# Mutating a minibinder against a LysR family regulator

The target is a LysR family transcriptional regulator from Pseudomonadota.

Target sequence: MLKLSLDALQILDAIDRRGSFAAAGKALHKVPSTISYTVAKLEEDLGVQLFDRVGPRAEMTPAGRALLDEGRHLLRAARELELRVRRVASGWEAELTLAVDSMFPTWLLGADIRAFRDVAAQTRLRLIGEALSGTWEALLDRRADLLVGAAGEGPSGGGYVVEPLGSVEFVFAIAPGHPLAAMPGVLRREQLVEHCAIAVSDSARRLLPRTVGLLMGQETLSVPDMASKLRLQREGIGFGFLPAPCARAAVERGELVIREVEEHKPEETFWLAWRTGEEGAALRWWRERLRMPGTLEAWWSAMR

Starting minibinder: SEIEREFREELREVAEEHDVDPRFLRRVGDIYLDILLEDPEFREENEDWIREFQREFLEELREEIRRRRRR

Predicted starting complex, target first:
């Protein structure tokens, strides 16, 4: 017969995270008798002590630490089961996490979020920001449910579905006062490597990070998102490839010039992506909303 | 202390009343005392308040024991 309960694991987890029995009780809304009895009962059932009083406060024993560290995996699995059951019963997810690639500021979704809340008041919406390979990684690690604007090809191995959001061409842009702006002819690798490039950092933790738009051996200033890259290029800090619509807008304002370069950056396709078989009503709503014609074009226009 | 000794005596009575291993209830009580000592208000309260809080704990404990046996 199983001696361990999820309730007992939650109590242990709260004691560890909160630093005391009393704090755990307050966090879980449980009275002292429930805390005391539950811990003592688990210790009796397992035949070990999980806490010792070594000083002014009780401390977790090595057995208690081992139980909690592995038990956290069980708590996560139980929460995932509850979410799946609720989705089966209602059709709507309890929570939906969007990972928005750093190409796109999250404020672009403001009107969509407002529309979503009109029809899905019971779904908790979360947005997180990721970049390049890190965006795909968030999906595979289950930190996100839907990727918005994931770039390039996803990792091999399957387990997810993609739909195209659209494509954009890139152009090489620098500030008018930059030394390379006045140089004649096509800019060559040899000229570019002598100056600083600005690149968006890949947020990947396990997958191989991408180095988009960089030359080997080049001095690079890493930034977290495309908005930062665009701003710093306009200020003359460095150069690099930008989405053509954004660069053209800055050229019209006199803030950038577009230059021809020997080594071009290819067109990039951006995707919506989600795990196979994990579509609830909220995910479907977002897919259908974001796939409406003209969405990507409107985003480029708003990023100006 | 006298309050602690009285509390442990009452725990023995609860164990006898419900036919529960007194060593088990001793451990429940030890964890409870850790909770009590962690609250600065409890340490600074007068004896009457402490006795009332312990009385409430013992009643909660009796109820918890009964609930667990019905499962």
């Amino acid at each position: 017969m199983l001696k361990l309960s999820l309730d007992a694991l939650q109590i242990l987890d709260a004691i560890d995270r909160r630093g005391s029995f009393a704090a755990a009780g307050k966090a879980l809304h449980k009275v002292p008798s429930t805390i005391s009895y539950t811990v003592a009962k688990l210790e009796e059932d397992l035949g070990v002590q999980l806490f010792d009083r070594v000083g002014p406060r009780a401390e977790m024993t090595p057995a208690g630490r081992a139980l909690l560290d592995e038990g956290r995996h069980l708590l996560r699995a139980a929460r995932e089961l509850e979410l799946r059951v609720r989705r089966v019963a209602s059709g709507w997810e309890a929570e939906l996490t969007l990972a928005v690639d750093s190409m796109f500021p999250t404020w672009l979704l403001g009107a969509d979020i407002r529309a979503f809340r009109d029809v899905a008041a019971q779904t908790r919406l979360r947005l997180i920001g990721e970049a390049l390979s890190g965006t795909w990684e968030a999906l595979l690690d289950r930190r996100a449910d839907l990727l918005v604007g994931a770039a390039g090809e996803g990792p091999s191995g399957g387990g997810y579905v993609v739909e195209p959001l659209g494509s954009v061409e890139f152009v090489f842009a620098i500030a008018p006062g930059h030394p390379l702006a006045a140089m004649p002819g096509v800019l060559r690798r040899e000229q570019l490597v002598e100056h600083c490039a600005i690149a968006v950092s890949d947020s990947a933790r396990r997958l191989l990070p991408r180095t988009v738009g960089l030359l080997m051996g080049q001095e690079t200033l890493s930034v977290p998102d495309m908005a930062s890259k665009l701003r710093l290029q306009r200020e003359g800090i460095g150069f690099g490839f930008l989405p053509a619509p954004c660069a053209r807008a800055a050229v019209e304002r006199g803030e950038l010039v577009i230059r021809e370069v020997e080594e071009h950056k290819p067109e990039e396709t951006f995707w919506l992506a989600w795990r196979t078989g994990e579509e609830g009503a909220a995910l479907r709503w977002w897919r259908e909303r974001l796939r409406m014609p003209g969405t990507l074009e409107a985003w480029w226009s708003a990023m100006r | 202390s006298e309050i602690e000794r009285e509390f442990r005596e009452e725990l023995r009575e609860v164990a006898e009343e419900h036919d529960v291993d007194p060593r088990f209830l001793r451990r429940v009580g030890d964890i409870y005392l850790d909770i009590l000592l962690e609250d600065p208000e409890f340490r600074e309260e007068n004896e009457d308040w402490i006795r009332e809080f312990q009385r409430e704990f013992l009643e909660e404990l009796r109820e918890e024991i009964r609930r667990r046996r019905r499962r």

All structures and binding outcomes here are computer predictions, not measurements.

## 1. F24L

F24L probably makes the binder hold the target much more tightly, and this mutant becomes the working design. The starting design has no dependable docked position. With the mutation, Leu24 in the binder's second helix settles against the target's helical residues Tyr37, Ala40, Lys41 and Glu44. Its branched, nonpolar side chain may fit this surface better than a broad, rigid ring.

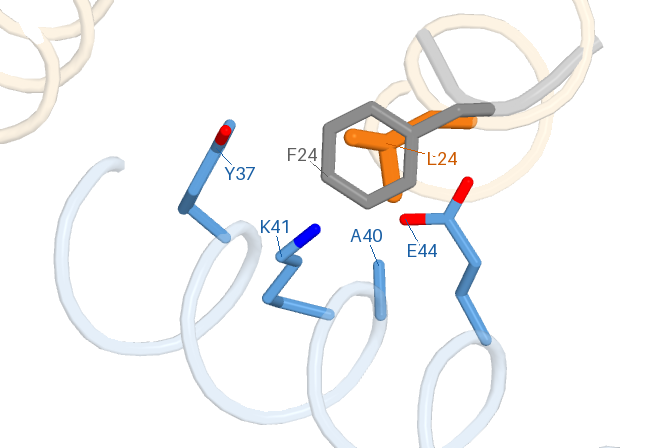
F24L beside target Tyr37, Ala40, Lys41 and Glu44, with the old side chain gray, the new one orange and the target's residues blue. Throughout, dashed lines are the polar contacts of just the one model drawn; the text counts only contacts that most of the models share.

## 2. Y32L

The predicted consequence of Y32L is a large loss in binding, so Tyr32 stays. This second-helix residue only grazes the target's Ser36, yet with leucine there the complex is no longer reliably placed. So light a contact does not explain the loss.

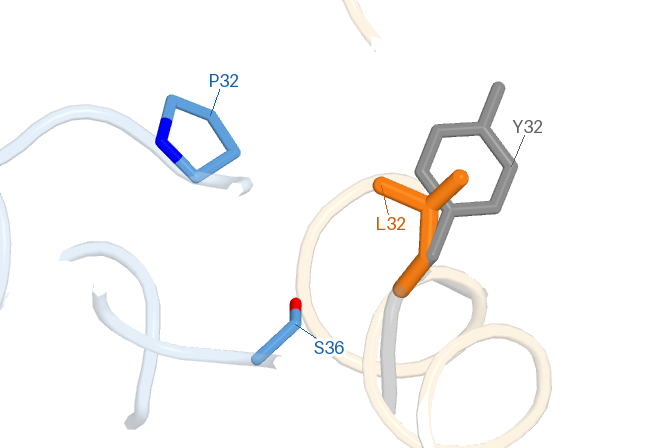
Y32L near target Pro32 and Ser36.

## 3. D34E+E64D

D34E+E64D renders the binder less potent in the prediction and is dropped. Glu34 keeps aspartate's contact with target Phe21 and its salt bridge to Arg53, while also reaching target Ala58 and hydrogen-bonding to its backbone. In the binder's third helix, Glu64 had hydrogen-bonded to target Thr34 and rested on Tyr37; the shorter Asp64 merely brushes that region. The binder's Ile65 also leaves Tyr37. These losses may outweigh the gains at position 34.

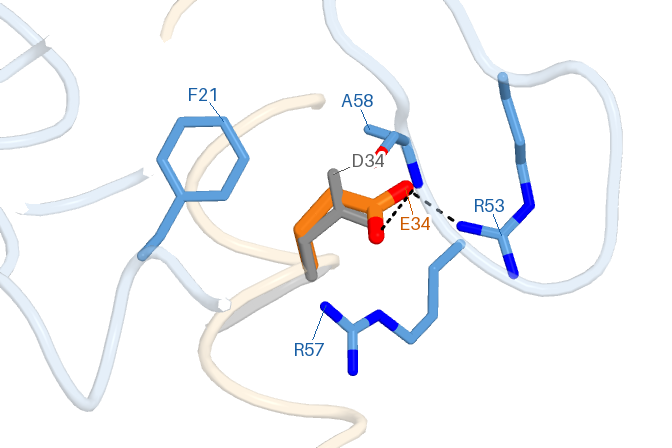
D34E among target Phe21, Arg53, Arg57 and Ala58.

## 4. L24T+E38Q

The L24T+E38Q change seems to hurt predicted binding badly and is discarded. No convincing complex forms. Threonine offers less nonpolar surface than leucine to the patch around target Tyr37, and glutamine removes the charge from the binder's Glu38, which hydrogen-bonded to target Ser20. Either could be responsible.

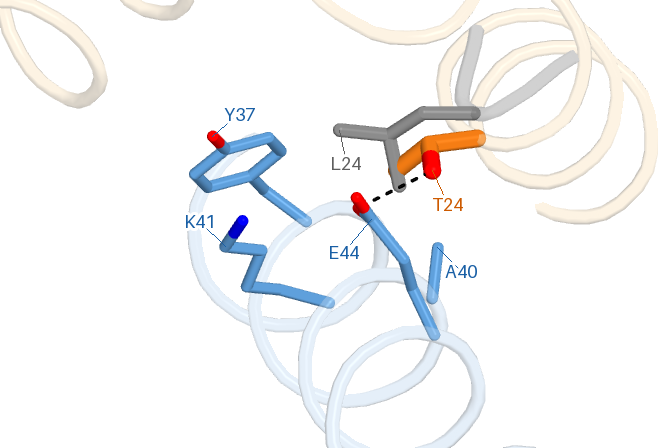
L24T beside target Tyr37, Ala40, Lys41 and Glu44.

## 5. L24F+I35Y

In simulations, L24F+I35Y is predicted to bind less favorably than the working design, which stands. Phe24 touches the same target residues as leucine. The binder's Ile35 sat against target Phe21, Ala22 and Pro32, whereas the bulkier Tyr35 meets Phe21, Phe51 and Ala58.

The binder's Val28 gains target Ala40 and its Tyr32 gains Pro32, while its Arg27 leaves Ala40 and its Ile65 leaves Tyr37. This suggests a shifted, less suitable seating.

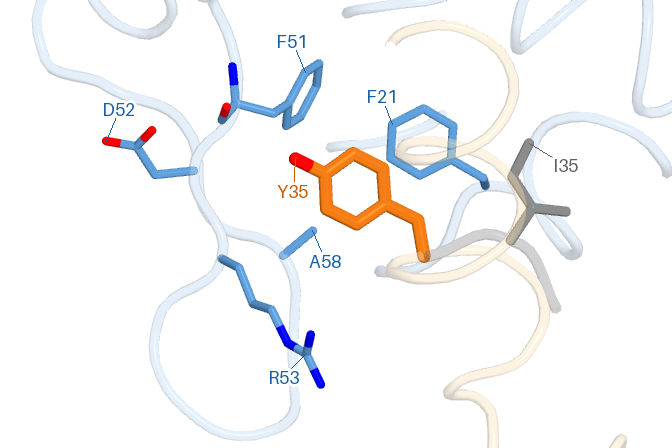
I35Y near target Phe21, Phe51, Arg53 and Ala58, with the old binder laid onto the new pose.

## 6. E10A+L24F

E10A+L24F probably leaves the binder much weaker, and neither mutation is kept. Glu10, in the binder's first helix, has no lasting contact with the target. Restoring Phe24 makes this the starting sequence plus E10A, and like the start it docks uncertainly. Giving up leucine's fit beside target Tyr37 is the likelier cause.

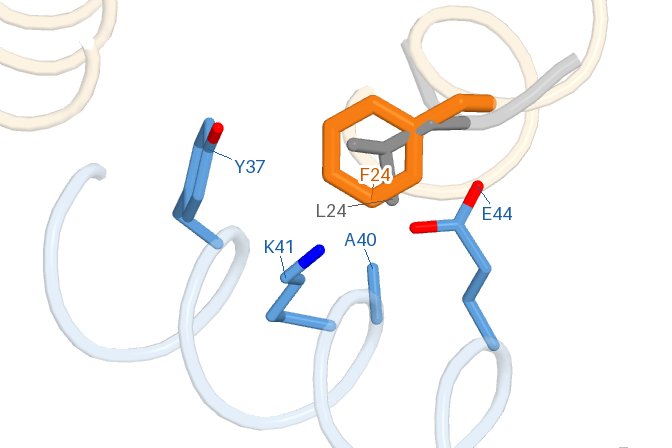
L24F against target Tyr37, Ala40, Lys41 and Glu44.

## 7. E38D+E64S

For E38D+E64S, the computed result is a steep loss, so the working design is unchanged. The binder has no trustworthy placement. Both mutations shorten a hydrogen-bonding glutamate: Glu38 reached target Ser20, and Glu64 reached target Thr34 while lying on Tyr37. Aspartate and serine can form hydrogen bonds too, but may fall short of these partners.

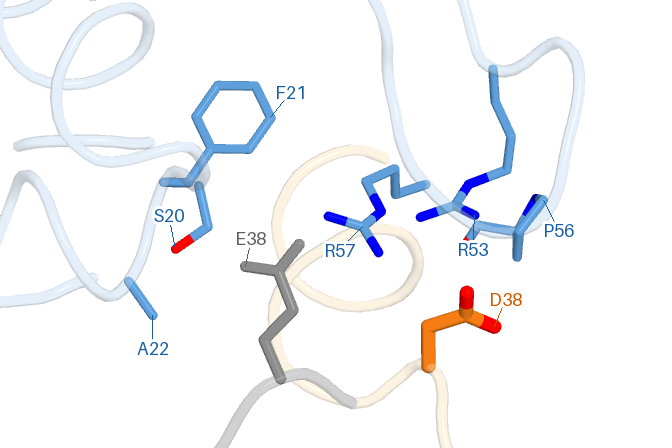
E38D near target Ser20, Phe21, Ala22 and Arg53, with the mutant laid onto the earlier design's pose.

## 8. I35A+L61F

I35A+L61F is predicted to render the binder far less potent and is set aside. Again no clear docking emerges. Alanine removes most of the side chain that covered target Phe21, Ala22 and Pro32. In the third helix, phenylalanine puts a larger ring where Leu61 met target Tyr37. A gap, crowding or both could be at fault.

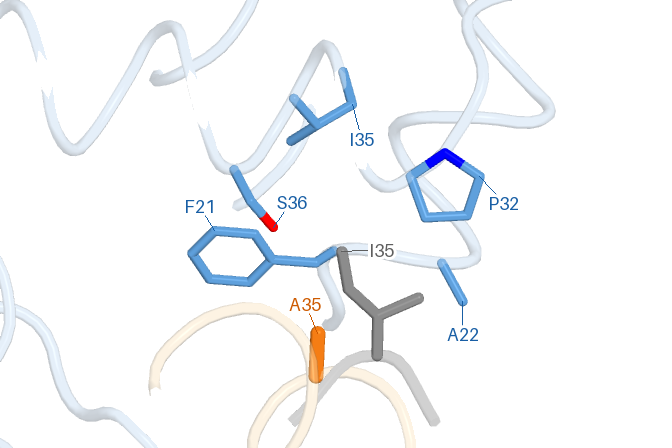
I35A near target Phe21, Ala22, Pro32 and Ser36.

## 9. V14I+D34I

V14I+D34I seems to help predicted binding, and it becomes the working design. Position 14, in the first helix, stays off the target with either residue. Ile34 gives up aspartate's salt bridge to target Arg53 but still lies against Phe21, a natural partner for a nonpolar side chain. The binder's Glu38 also gains hydrogen bonds to the backbone of target Phe21 and Ala22.

The salt bridge is evidently dispensable here, although neither mutation can take sole credit.

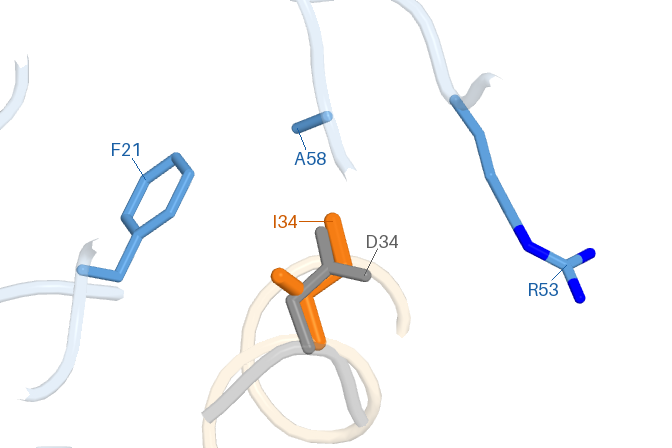
D34I beside target Phe21, Arg53 and Ala58.

## 10. R12A+Y32L

The simulated R12A+Y32L complex is predicted to be much less favorable than the working design's, and the pair is rejected. Binder position 12 has no steady contact before or after, and Leu32 skims target Ser36 as tyrosine did. The binder's Ile34 even gains target Arg53, and its Phe53 gains Pro32. The contacts do not account for the loss, though mutant 2 casts suspicion on Y32L.

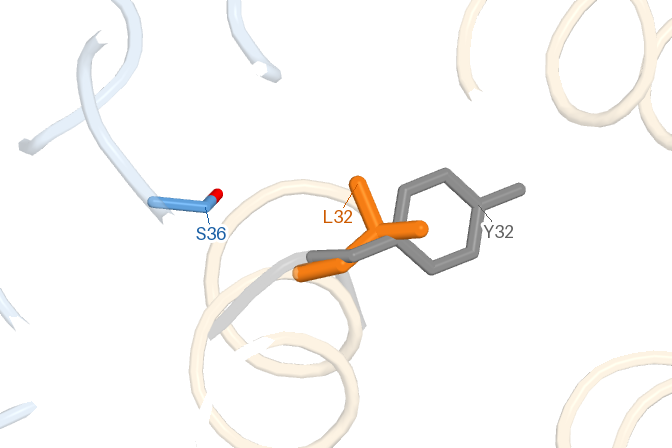
Y32L next to target Ser36.

## 11. E16R+E60D

E16R+E60D probably tightens predicted binding, and both mutations join the working design. In the third helix, Asp60 keeps glutamate's contact with target Val31, and its backbone now hydrogen-bonds to target Ser33. The shorter side chain may let the helix sit closer. Arg16, in the first helix, remains clear of the target, but its reversed charge could contribute indirectly.

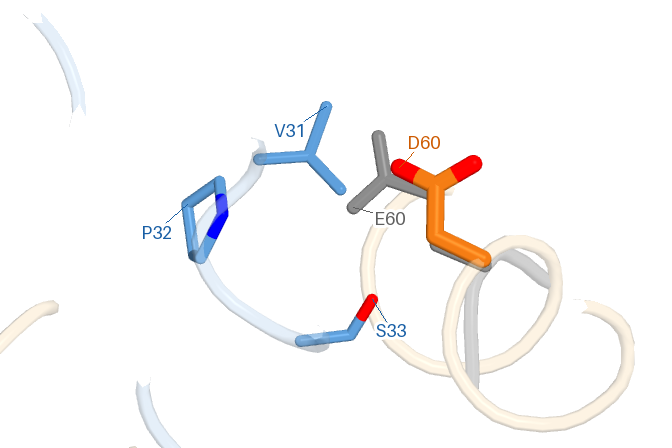
E60D alongside target Val31, Pro32 and Ser33.

## 12. L24F+R68E

The expected effect of L24F+R68E is a loss in binding, so it is not adopted. Phe24 retains leucine's partners. Near the end of the third helix, Glu68 still touches target Tyr37 but lacks arginine's hydrogen bond to Thr38.

The binder's Leu25, Val28 and Leu61 all lose Tyr37, while its Ile35 gains the target's own Ile35. Looser packing around the tyrosine may explain the decline.

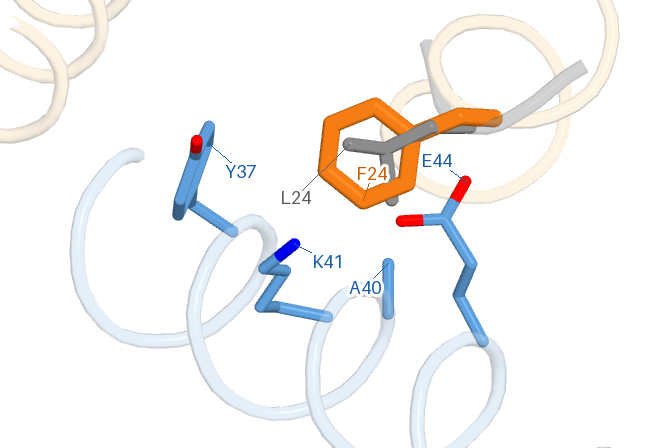
L24F facing target Tyr37, Ala40, Lys41 and Glu44.

## 13. L24F+F57H

L24F+F57H renders the modelled binder far less potent and goes no further. Its position on the target becomes uncertain. Besides replacing Leu24, it changes the third helix's Phe57, which covered target Pro32, Ser33 and Ser36. Histidine is smaller and more polar, so it may cover the proline poorly, compounding the cost of Phe24.

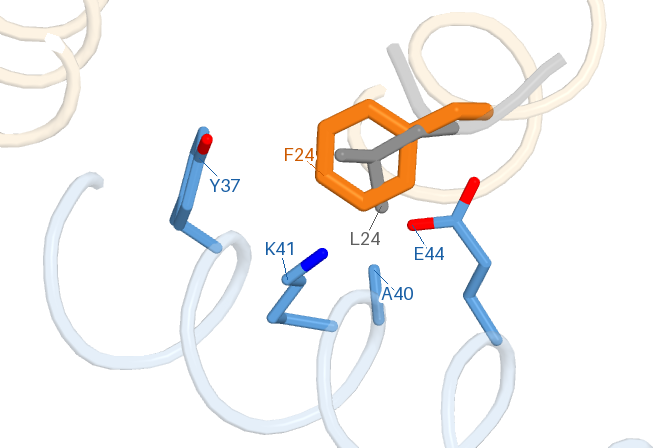
L24F near target Tyr37, Ala40, Lys41 and Glu44.

## 14. L24S+L61V

L24S+L61V appears to damage predicted binding severely, and both leucines stay. No reliable complex remains. Both binder residues lay against target Tyr37, one from the second helix and one from the third. Small, polar serine and short valine would plausibly leave that ring less well covered.

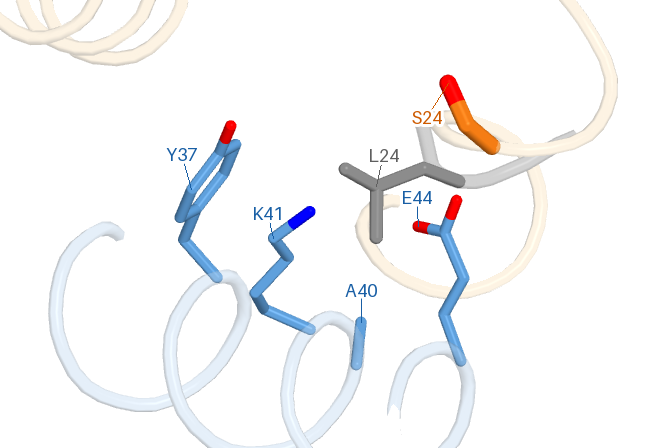
L24S beside target Tyr37, Ala40, Lys41 and Glu44.

## 15. R27K+R68M

In simulations, R27K+R68M is predicted to bind far less favorably than the working design and is left behind. In the second helix, Lys27 preserves the contact with target Ala40 and the salt bridge to Glu43, but loses arginine's hydrogen bond to the backbone of Phe51. Met68 stays on target Tyr37 yet cannot replace the hydrogen bond to Thr38. The binder's Leu25 also slips off Tyr37.

Arginine's long reach and branched hydrogen-bonding tip may therefore matter at one or both sites.

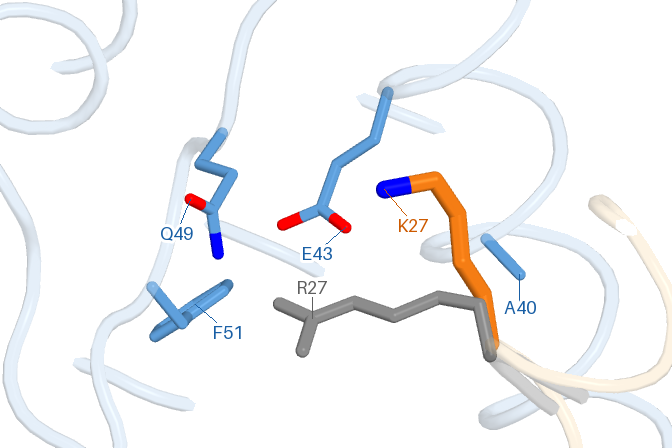
R27K among target Ala40, Glu43, Gln49 and Phe51.

## 16. I35L+E64I

I35L+E64I is expected to weaken binding, and the working design holds. Leu35 keeps target Phe21 and Pro32 and adds Ala22. Ile64 lies against target Ser33, Thr34 and Tyr37 but cannot make glutamate's hydrogen bond to Thr34.

The binder's Arg27 gains target Gln49 and its Phe53 gains Pro32, while its Leu25 leaves Tyr37 and its Arg68 loses the bond to Thr38. The added packing may not repay the lost hydrogen bonds.

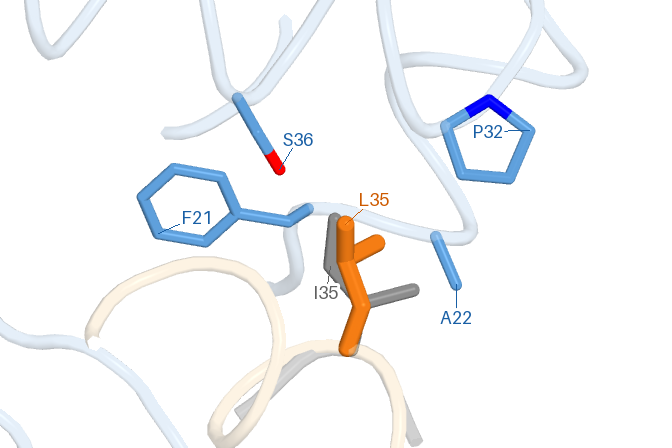
I35L near target Phe21, Ala22, Pro32 and Ser36.

## 17. Y32L

Made on the current working design, Y32L brings a large predicted loss, and Tyr32 is retained. Either residue only brushes target Ser36, so the contacts offer no explanation. Tyrosine may instead support the binder's own fold or the spacing of its helices.

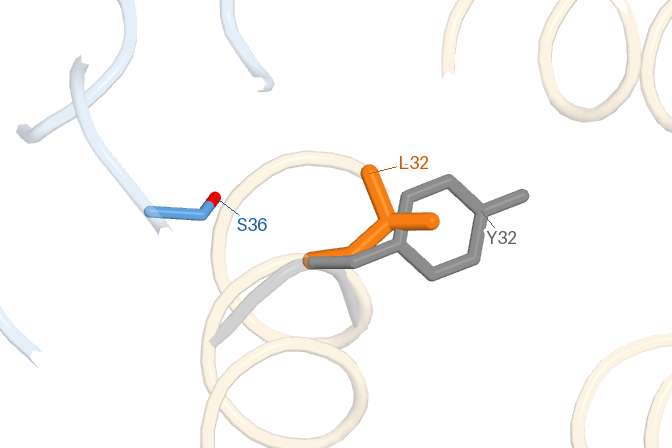
Y32L beside target Ser36.

## The resulting design

The best design is mutant 11, carrying V14I+E16R+F24L+D34I+E60D. It is predicted to bind far better than the start, with a well-defined interface.

Final sequence: SEIEREFREELREIAREHDVDPRLLRRVGDIYLIILLEDPEFREENEDWIREFQREFLEDLREEIRRRRRR

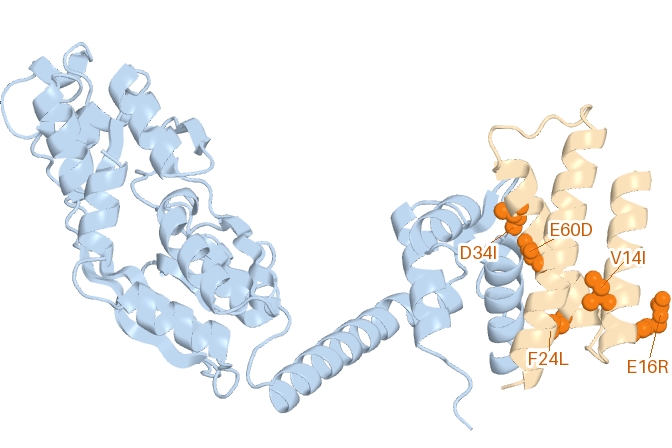
The whole final complex, with the target pale blue, the binder pale orange and side chains that differ from the start as orange spheres.

## What this target wants

The predictions favor nonpolar side chains from the binder's second and third helices gathered around target Tyr37: Leu24, Leu25, Val28, Leu61 and Ile65. Leucine at 24 has the clearest support, since it brings a large predicted gain by itself. Nearby, binder Ile31, Ile34 and Ile35 cover target Phe21, while binder Phe57 covers Pro32.

Around this core, the predictions favor polar side chains long enough to reach their partners. Binder Arg27 engages target Glu43 and the Phe51 backbone, and binder Glu38 engages the backbone of target Phe21 and Ala22. Binder Glu64 and Arg68 hydrogen-bond to target Thr34 and Thr38, respectively. The shorter Asp60 suits the edge by target Val31 and Ser33. Most of these preferences come from paired mutations or from the structure alone, so they are less certain.

The predictions argue against phenylalanine or small polar residues at binder position 24, shrinking the nonpolar core, and trading away these hydrogen bonds. They also favor keeping binder Tyr32: its contact is slight, yet every mutant with leucine there is predicted to bind much more weakly.